Side-chain preferences of a minibinder for dihydroneopterin triphosphate pyrophosphohydrolase

The target is dihydroneopterin triphosphate pyrophosphohydrolase type 2 from Acidithiobacillus. The site considered here spans helices, strands and loops, and mixes hydrophobic and polar residues with several arginines.

Target sequence: MLVLVHTSDAVLLLERLQPAGFWQSVTGSLEPGEDWEDAARRELEEETGFPAEGLVDTGVRNLFPILPPWRDRYPADVRDNEERVFTLALSKQHRPRLQPAEHCAFAWLTPLEAARRCGSATNRDAILRQFHRVLDVRSLAS

Starting minibinder, 75 residues: MKKVTREDFLEFLKKLEKLFPEELKELFDKQREFVLNPNSTDEEIFHQLAELAFGNPDIPEAKKLFMKFVKKFFQ

This is the structural model for those sequences.
């Protein structure tokens, strides 16, 4: 899953320890017995220390093929890699409590700057979708 | 069996970018940075490319191009 942490005008990104220079929203996988909302709440609290009150399931589901070299890392009944997108709206730009084994830095950025800085295409899409201002893709082409 | 190189990833990105709108150039620049990062693994790069090819905008030819690329290295 992915959790987009934001205020009305800013997005939180975390810099991965490995590789350095890769910026992202909160991400993680289900643990045994978790549903998607439980996993999102747990990862949010683990990676940022923020309470999960106000977490919203956006309904966005990103599906990717499981590639042959890594097929054996997934249960036989799982056909696709799935990413579900959640949001957490905060009233202000709180400082997160990072897990230093996972992330080495954070930044509060404007939505446009965050979309440009994050490394993942689906993370970028989540940011732009959340902060959709009547933007035509052609109007952004320069 | 053929091992993928970072040059292979960069050539693939060049082909893939032709299928995408020009306003997404910065997204492709970001992916090239990730490919050139010495600490990125091949698995991480393939995952990022899958996100591009199977994400938005929905471009069926991008998916086909990606799967052809994967087949070159994993038969």
């Amino acid at each position: 899953m992915l959790v987009l942490v934001h205020t009305s005008d800013a997005v939180l990104l975390l810099e991965r320890l490995q590789p350095a220079g890769f910026w992202q929203s909160v991400t993680g996988s289900l643990e045994p017995g978790e549903d998607w909302e439980d996993a999102a709440r747990r990862e949010l609290e683990e990676e940022t220390g923020f309470p999960a009150e106000g977490l919203v399931d956006t309904g966005v589901r990103n599906l990717f093929p499981i590639l042959p070299p890594w097929r054996d890392r997934y249960p036989a009944d799982v056909r696709d890699n799935e990413e579900r997108v959640f949001t957490l709206a905060l009233s202000k730009q709180h400082r997160p409590r990072l897990q230093p084994a996972e992330h080495c830095a954070f930044a509060w950025l404007t939505p446009l700057e965050a979309a440009r800085r994050c490394g993942s295409a689906t993370n970028r899409d989540a940011i732009l979708r959340q902060f959709h201002r009547v933007l035509d893709v052609r109007s952004l082409a320069s | 069996m053929k091992k993928v190189t970072r040059e292979d990833f960069l050539e693939f990105l060049k082909k893939l970018e032709k299928l995408f709108p020009e306003e997404l150039k910065e997204l492709f620049d970001k992916q090239r940075e990730f490919v050139l990062n010495p600490n990125s693994t091949d698995e991480e790069i393939f995952h990022q490319l899958a996100e591009l090819a199977f994400g938005n905008p929905d471009i069926p030819e991008a998916k086909k191009l990606f799967m052809k690329f994967v087949k070159k290295f994993f038969q």

All structures and effects reported here are computed predictions, not measurements. Each trial mutates the best design so far, called the incumbent, and is compared with it.

The first trial puts arginine in place of Lys30 and tyrosine in place of Phe74. Lys30, in the binder's second helix, hydrogen-bonds to the backbone of target Arg117, while Phe74, near the C-terminus, rests on target Pro69. With both in place, the binder is predicted to bind better, and both are kept. Arg30 bonds to the backbone of target Arg116 and lies against Arg117, Tyr74 retains the proline contact, and binder Phe54 meets target Phe64. Arginine's longer reach may help, but neither mutation can be credited alone.

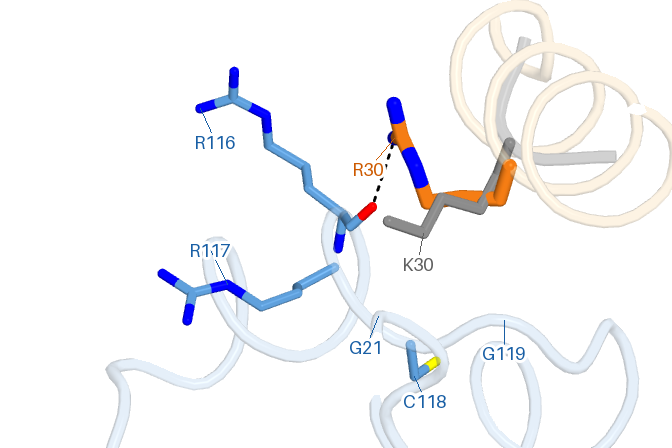
Arginine (orange) in place of binder Lys30 (gray), with target residues in blue, including Arg116, Arg117, Cys118 and Gly119. Each close-up shows one of several predicted models, with close polar atoms joined by dashes; the text follows the consensus of the predictions, so the two can differ.

The second trial puts alanine in place of Glu26, a second-helix residue that lies against target Arg116 and forms a salt bridge with it. According to the model, this likely enhances binding, and it joins the incumbent. Ala26 still touches the arginine, although the salt bridge is gone and binder Phe54 leaves target Phe64. The contacts do not explain the gain. An exposed salt bridge may be worth less here than alanine's preference for a helix.

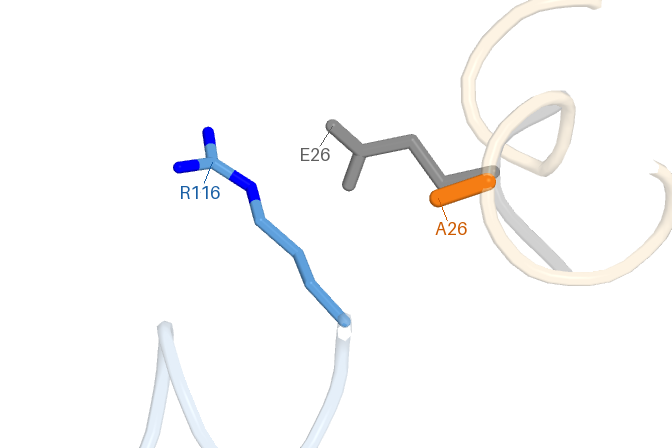
Alanine in place of binder Glu26, beside target Arg116.

Next comes alanine in place of Phe66, which extends from the binder's fourth helix to target Leu67. On evaluation, the mutation greatly hurts predicted binding and is dropped. The model finds no reliable placement for the binder. A methyl group probably cannot replace the ring in covering the target leucine or in supporting the binder's own fold.

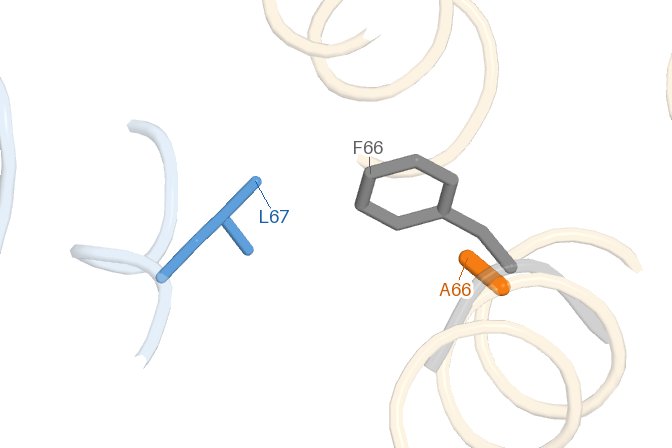
Alanine in place of binder Phe66, with target Leu67.

The fourth trial puts valine in place of Leu52, a third-helix residue that only grazes target Ala121. Predicted binding moves upward, and valine is retained. Its own contact stays marginal, while binder Arg30 gains contact with target Cys118 and binder Glu51 loses a hydrogen bond to target Thr122. The benefit is presumably indirect, perhaps a shift in how the helices settle together.

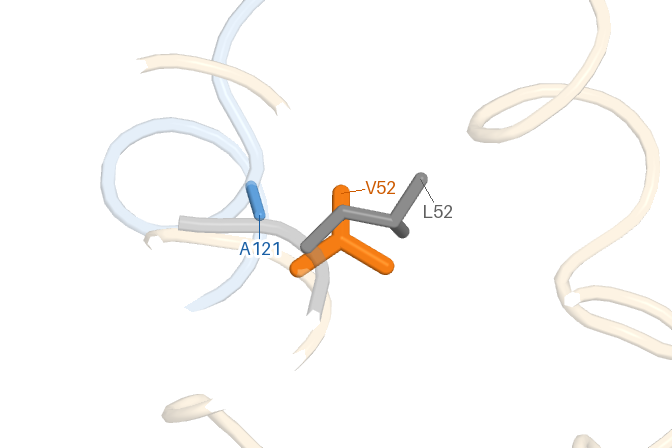
Valine in place of binder Leu52, near target Ala121.

The fifth trial combines methionine in place of Leu27 with tyrosine in place of Phe54. Leu27, in the second helix, sits against target Ala121 and Arg124, and Phe54, in the third, against target Pro65. This variant is expected to be a far weaker binder than the incumbent and is set aside. No dependable complex emerges. Either a more flexible chain or an added hydroxyl could disturb close packing, and the trial cannot separate the two.

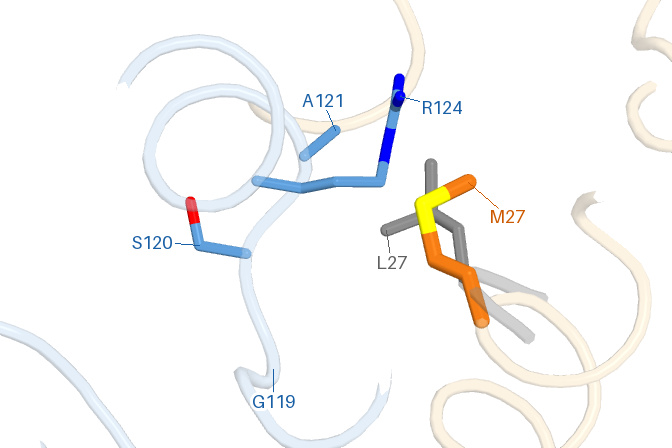
Methionine in place of binder Leu27, with target Gly119, Ser120, Ala121 and Arg124.

The sixth trial puts arginine in place of Glu43, a third-helix residue that touches and hydrogen-bonds to target Trp70 and forms a salt bridge with target Arg73. With arginine in place, modelled binding is about the same, so the incumbent stands. Arg43 lies against both target residues despite the neighboring positive charge, and binder Glu51 gains a hydrogen bond to the backbone of target Ala121. These contacts may offset the lost polar interactions.

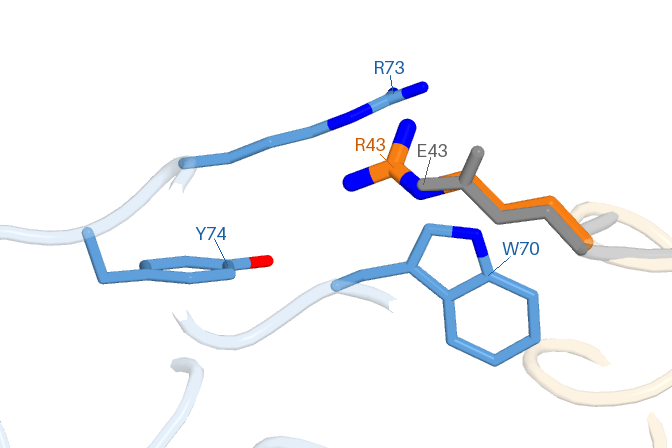
Arginine in place of binder Glu43, with target Trp70, Arg73 and Tyr74.

The seventh trial pairs tryptophan in place of Phe34 with phenylalanine in place of Val52. Phe34, in the second helix, contacts target Pro19 and Phe22, whereas Val52 just reaches target Ala121. From what the model says, the pair likely diminishes binding sharply, and neither is kept. The bound arrangement becomes uncertain. Both mutations add bulk, so crowding at the interface or within the binder is a reasonable guess.

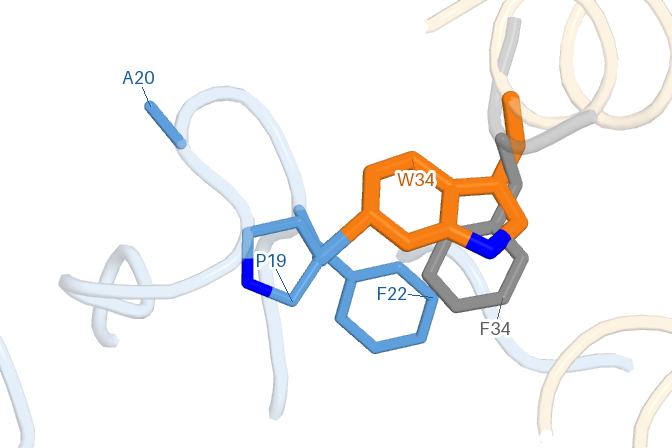
Tryptophan in place of binder Phe34, with target Pro19, Ala20 and Phe22.

The eighth trial puts methionine in place of Lys25, a second-helix residue that brushes target Ala141. When evaluated, the mutation hurts computed binding, and lysine stays. Met25 makes no lasting contact with the target, and binder Glu23 also loses touch with target Ala141. This peripheral position may be better served by a charged, water-compatible side chain.

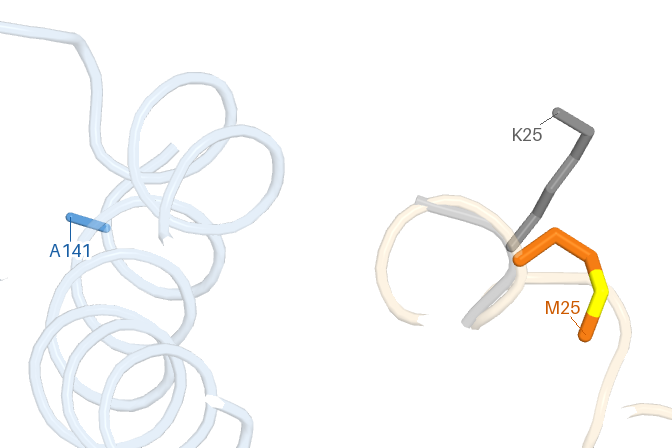
Methionine in place of binder Lys25, with target Ala141.

The ninth trial puts lysine in place of both Asn37 and Val52. Asn37, in a binder loop, hydrogen-bonds to the backbone of target Ala20, and Val52 lies at the edge of contact with target Ala121. Predicted binding moves steeply downward, and the incumbent is unchanged. There is no trustworthy complex to inspect. Loss of the loop's hydrogen bond or a charge among the binder's helices could each be responsible.

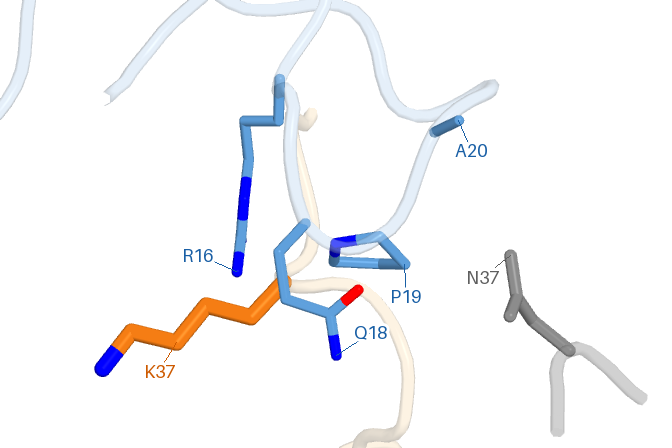
Lysine in place of binder Asn37, with target Arg16, Gln18, Pro19 and Ala20.

The tenth trial puts tryptophan in place of Val70, which meets target Leu67 from the binder's fourth helix. The variant is predicted to be a much weaker binder and is discarded. The model cannot settle on how it docks. Binder Phe46 and Phe66 also gather around that leucine, probably leaving too little room for an indole ring.

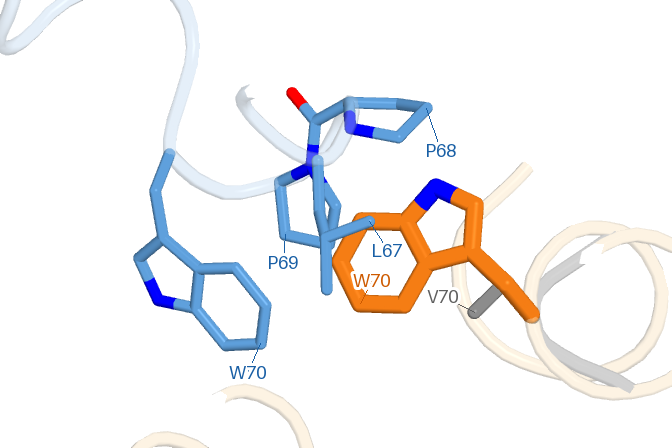
Tryptophan in place of binder Val70, with the target's Leu67, Pro68, Pro69 and Trp70.

The eleventh trial puts histidine in place of Asn37, the loop residue bonded to the backbone of target Ala20. With histidine there, the binder is expected to bind less well, so asparagine remains. His37 preserves the hydrogen bond and adds contact with target Pro19, so the contacts alone do not account for the decline. The ring may fit the loop's geometry less comfortably than a small amide.

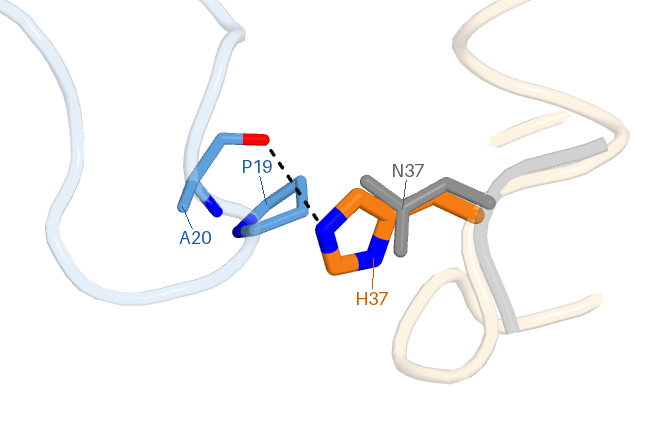
Histidine in place of binder Asn37, beside target Pro19 and Ala20.

The twelfth trial puts lysine in place of Glu43, the partner of target Trp70 and Arg73. The model indicates that this likely diminishes binding greatly, and it is not adopted. Lys43 touches target Trp70 but has neither the hydrogen bond nor the salt bridge. Charge reversal cannot be the whole explanation, since arginine is tolerated. Arginine's broad, flat end may supply compensating packing that lysine lacks.

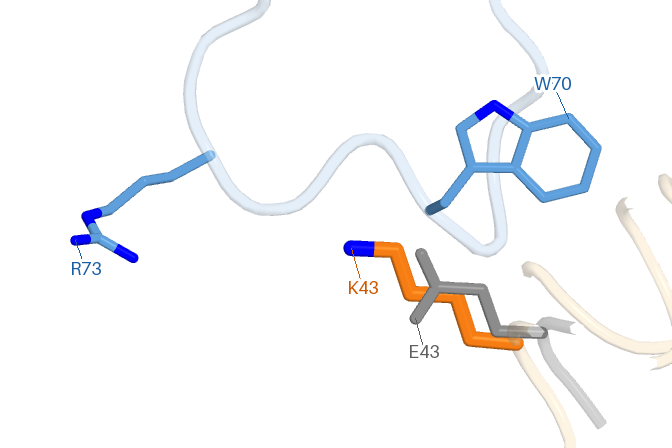
Lysine in place of binder Glu43, with target Trp70 and Arg73.

The thirteenth trial puts leucine in place of Phe34, whose ring lies against target Pro19 and Phe22. Evaluation shows that the mutation helps predicted binding, and it is carried forward. Leu34 keeps only the contact with target Phe22, but binder Gln48 now reaches target Ser120, and binder Glu51 hydrogen-bonds to the backbones of target Ala121 and Thr122. Binder Glu23 loses its contact with target Ala141, and binder Glu43 its hydrogen bond to target Trp70. The smaller side chain may let the third helix seat more closely.

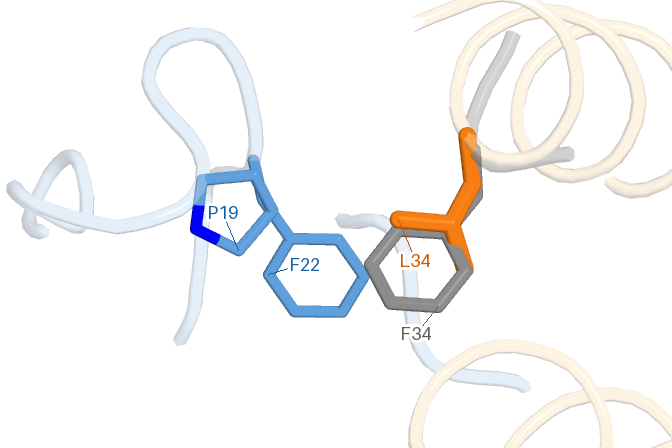
Leucine in place of binder Phe34, with target Pro19 and Phe22.

The fourteenth trial puts isoleucine in place of Leu27, which touches target Ala121 and Arg124. The variant is modelled as a weaker binder than the incumbent and is not kept. Ile27 reaches only the alanine, and binder Glu23 loses a backbone hydrogen bond to target Arg124. Because the two side chains are isomers, shape appears to matter beyond hydrophobicity.

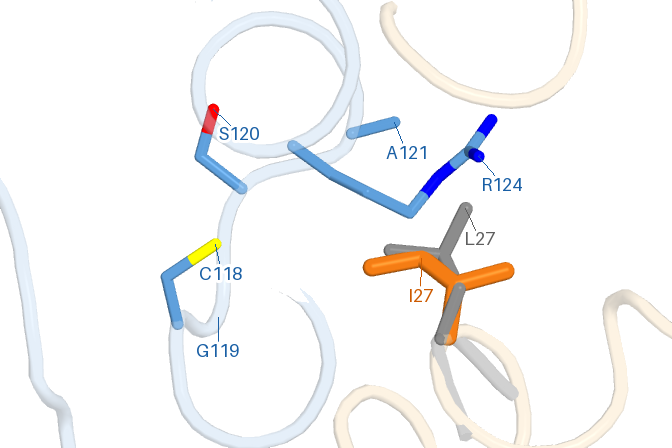
Isoleucine in place of binder Leu27, with target residues including Ala121 and Arg124.

The fifteenth trial puts glutamate in place of Leu27, again facing target Ala121 and Arg124. With glutamate in place, the binder is predicted to bind far worse, and leucine stays. Glu27 touches the alanine and forms a salt bridge with the arginine, but the surrounding contacts deteriorate. Binder Glu23 loses its backbone bond to target Arg124, binder Ala26 leaves target Arg116, and binder Arg30 leaves target Arg117 and sits near the like charge of Arg124. The new ion pair apparently cannot replace leucine's nonpolar fit.

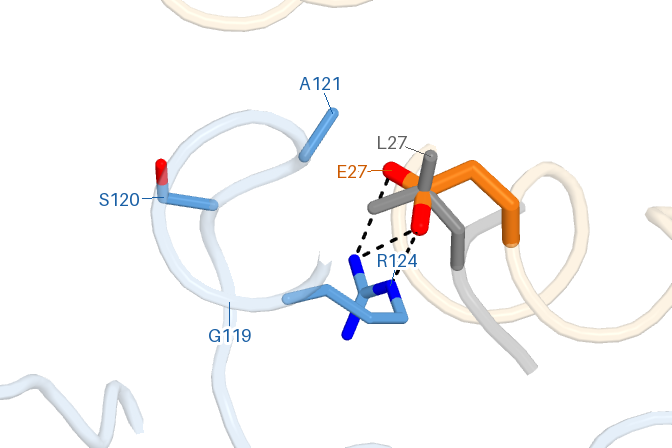
Glutamate in place of binder Leu27, with target Gly119, Ser120, Ala121 and Arg124.

The sixteenth trial puts threonine in place of Glu44, which forms a salt bridge from the third helix to target Arg16. Predicted binding shows no clear movement either way, and the incumbent holds. Thr44 scarcely reaches the arginine, suggesting that this salt bridge contributes little overall.

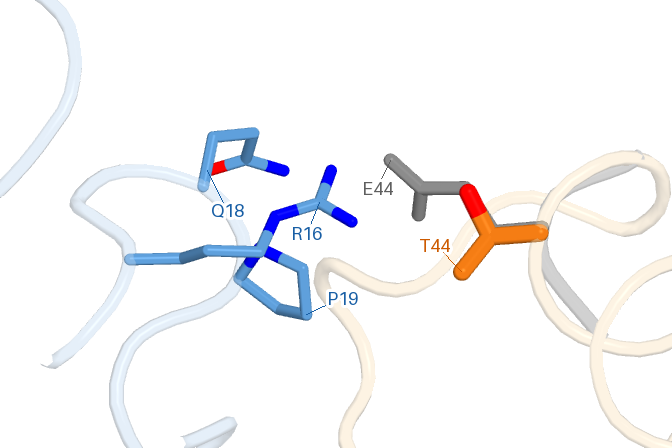
Threonine in place of binder Glu44, with target Arg16, Gln18 and Pro19.

The seventeenth trial puts leucine in place of Glu23 and arginine in place of Ser40, both in binder loops. The backbone of Glu23 hydrogen-bonds to target Arg124, while Ser40 lightly touches target Gln18 and Pro19. By the model's account, the pair likely diminishes binding severely, and both are dropped. No reliable bound structure results. Arg40 might be repelled by target Arg16, or Leu23 might remove a useful negative charge, but neither effect is isolated.

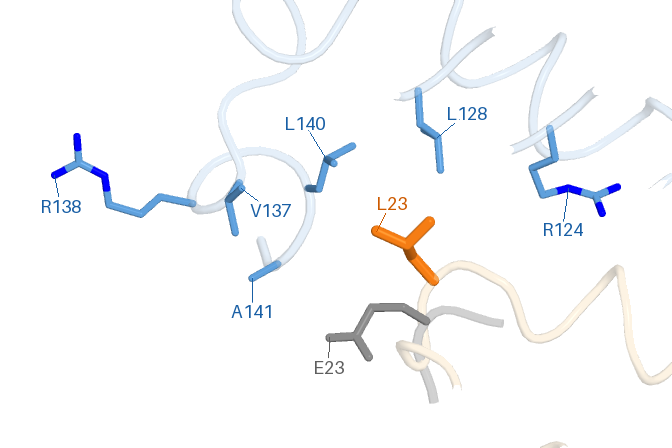
Leucine in place of binder Glu23, with target residues including Arg124, Val137 and Ala141.

The best design overall is the incumbent from the thirteenth trial, carrying Ala26, Arg30, Leu34, Val52 and Tyr74. It is predicted to bind far better than the starting design, and its interface is modelled with confidence.

Final sequence: MKKVTREDFLEFLKKLEKLFPEELKALFDRQRELVLNPNSTDEEIFHQLAEVAFGNPDIPEAKKLFMKFVKKFYQ

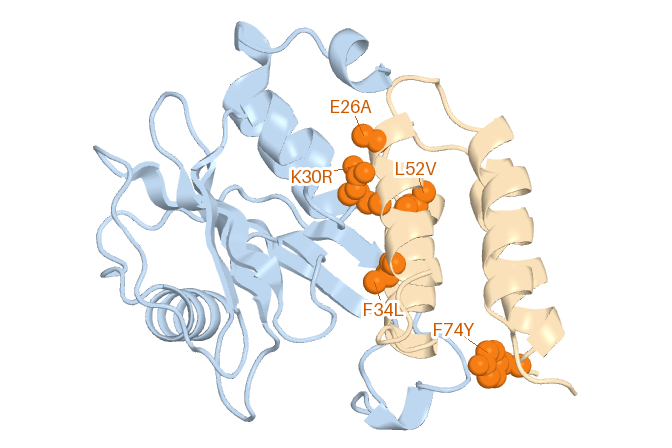
The whole final complex, with the target in pale blue, the binder in pale orange and the side chains that differ from the start as orange spheres.

Taken together, the predictions favor closely fitted hydrophobic side chains in three places. Binder position 27 prefers leucine to isoleucine or glutamate against target Ala121 and Arg124. Position 34 prefers leucine to phenylalanine against target Phe22. Around target Leu67, where binder Phe46 and Met67 also sit, the predictions favor keeping a large ring at position 66 and a compact valine at 70. They also favor small residues at two further binder positions, alanine at 26 and valine at 52. Arg30 and Tyr74 are supported only as a pair.

The favored design directs much of its hydrogen bonding at the target's backbone, through binder Arg30, Gln31, Asn37 and Glu51, although Gln31 and Glu51 are untested by mutation. Salt bridges to the target's arginines appear less important, since those from binder positions 26 and 44 are dispensable and position 43 accepts either glutamate or arginine. The predictions argue against lysine at 43, histidine at 37 and methionine at 25, and strongly against cutting back Phe66, crowding position 70 or trading the fit of Leu27 for a salt bridge.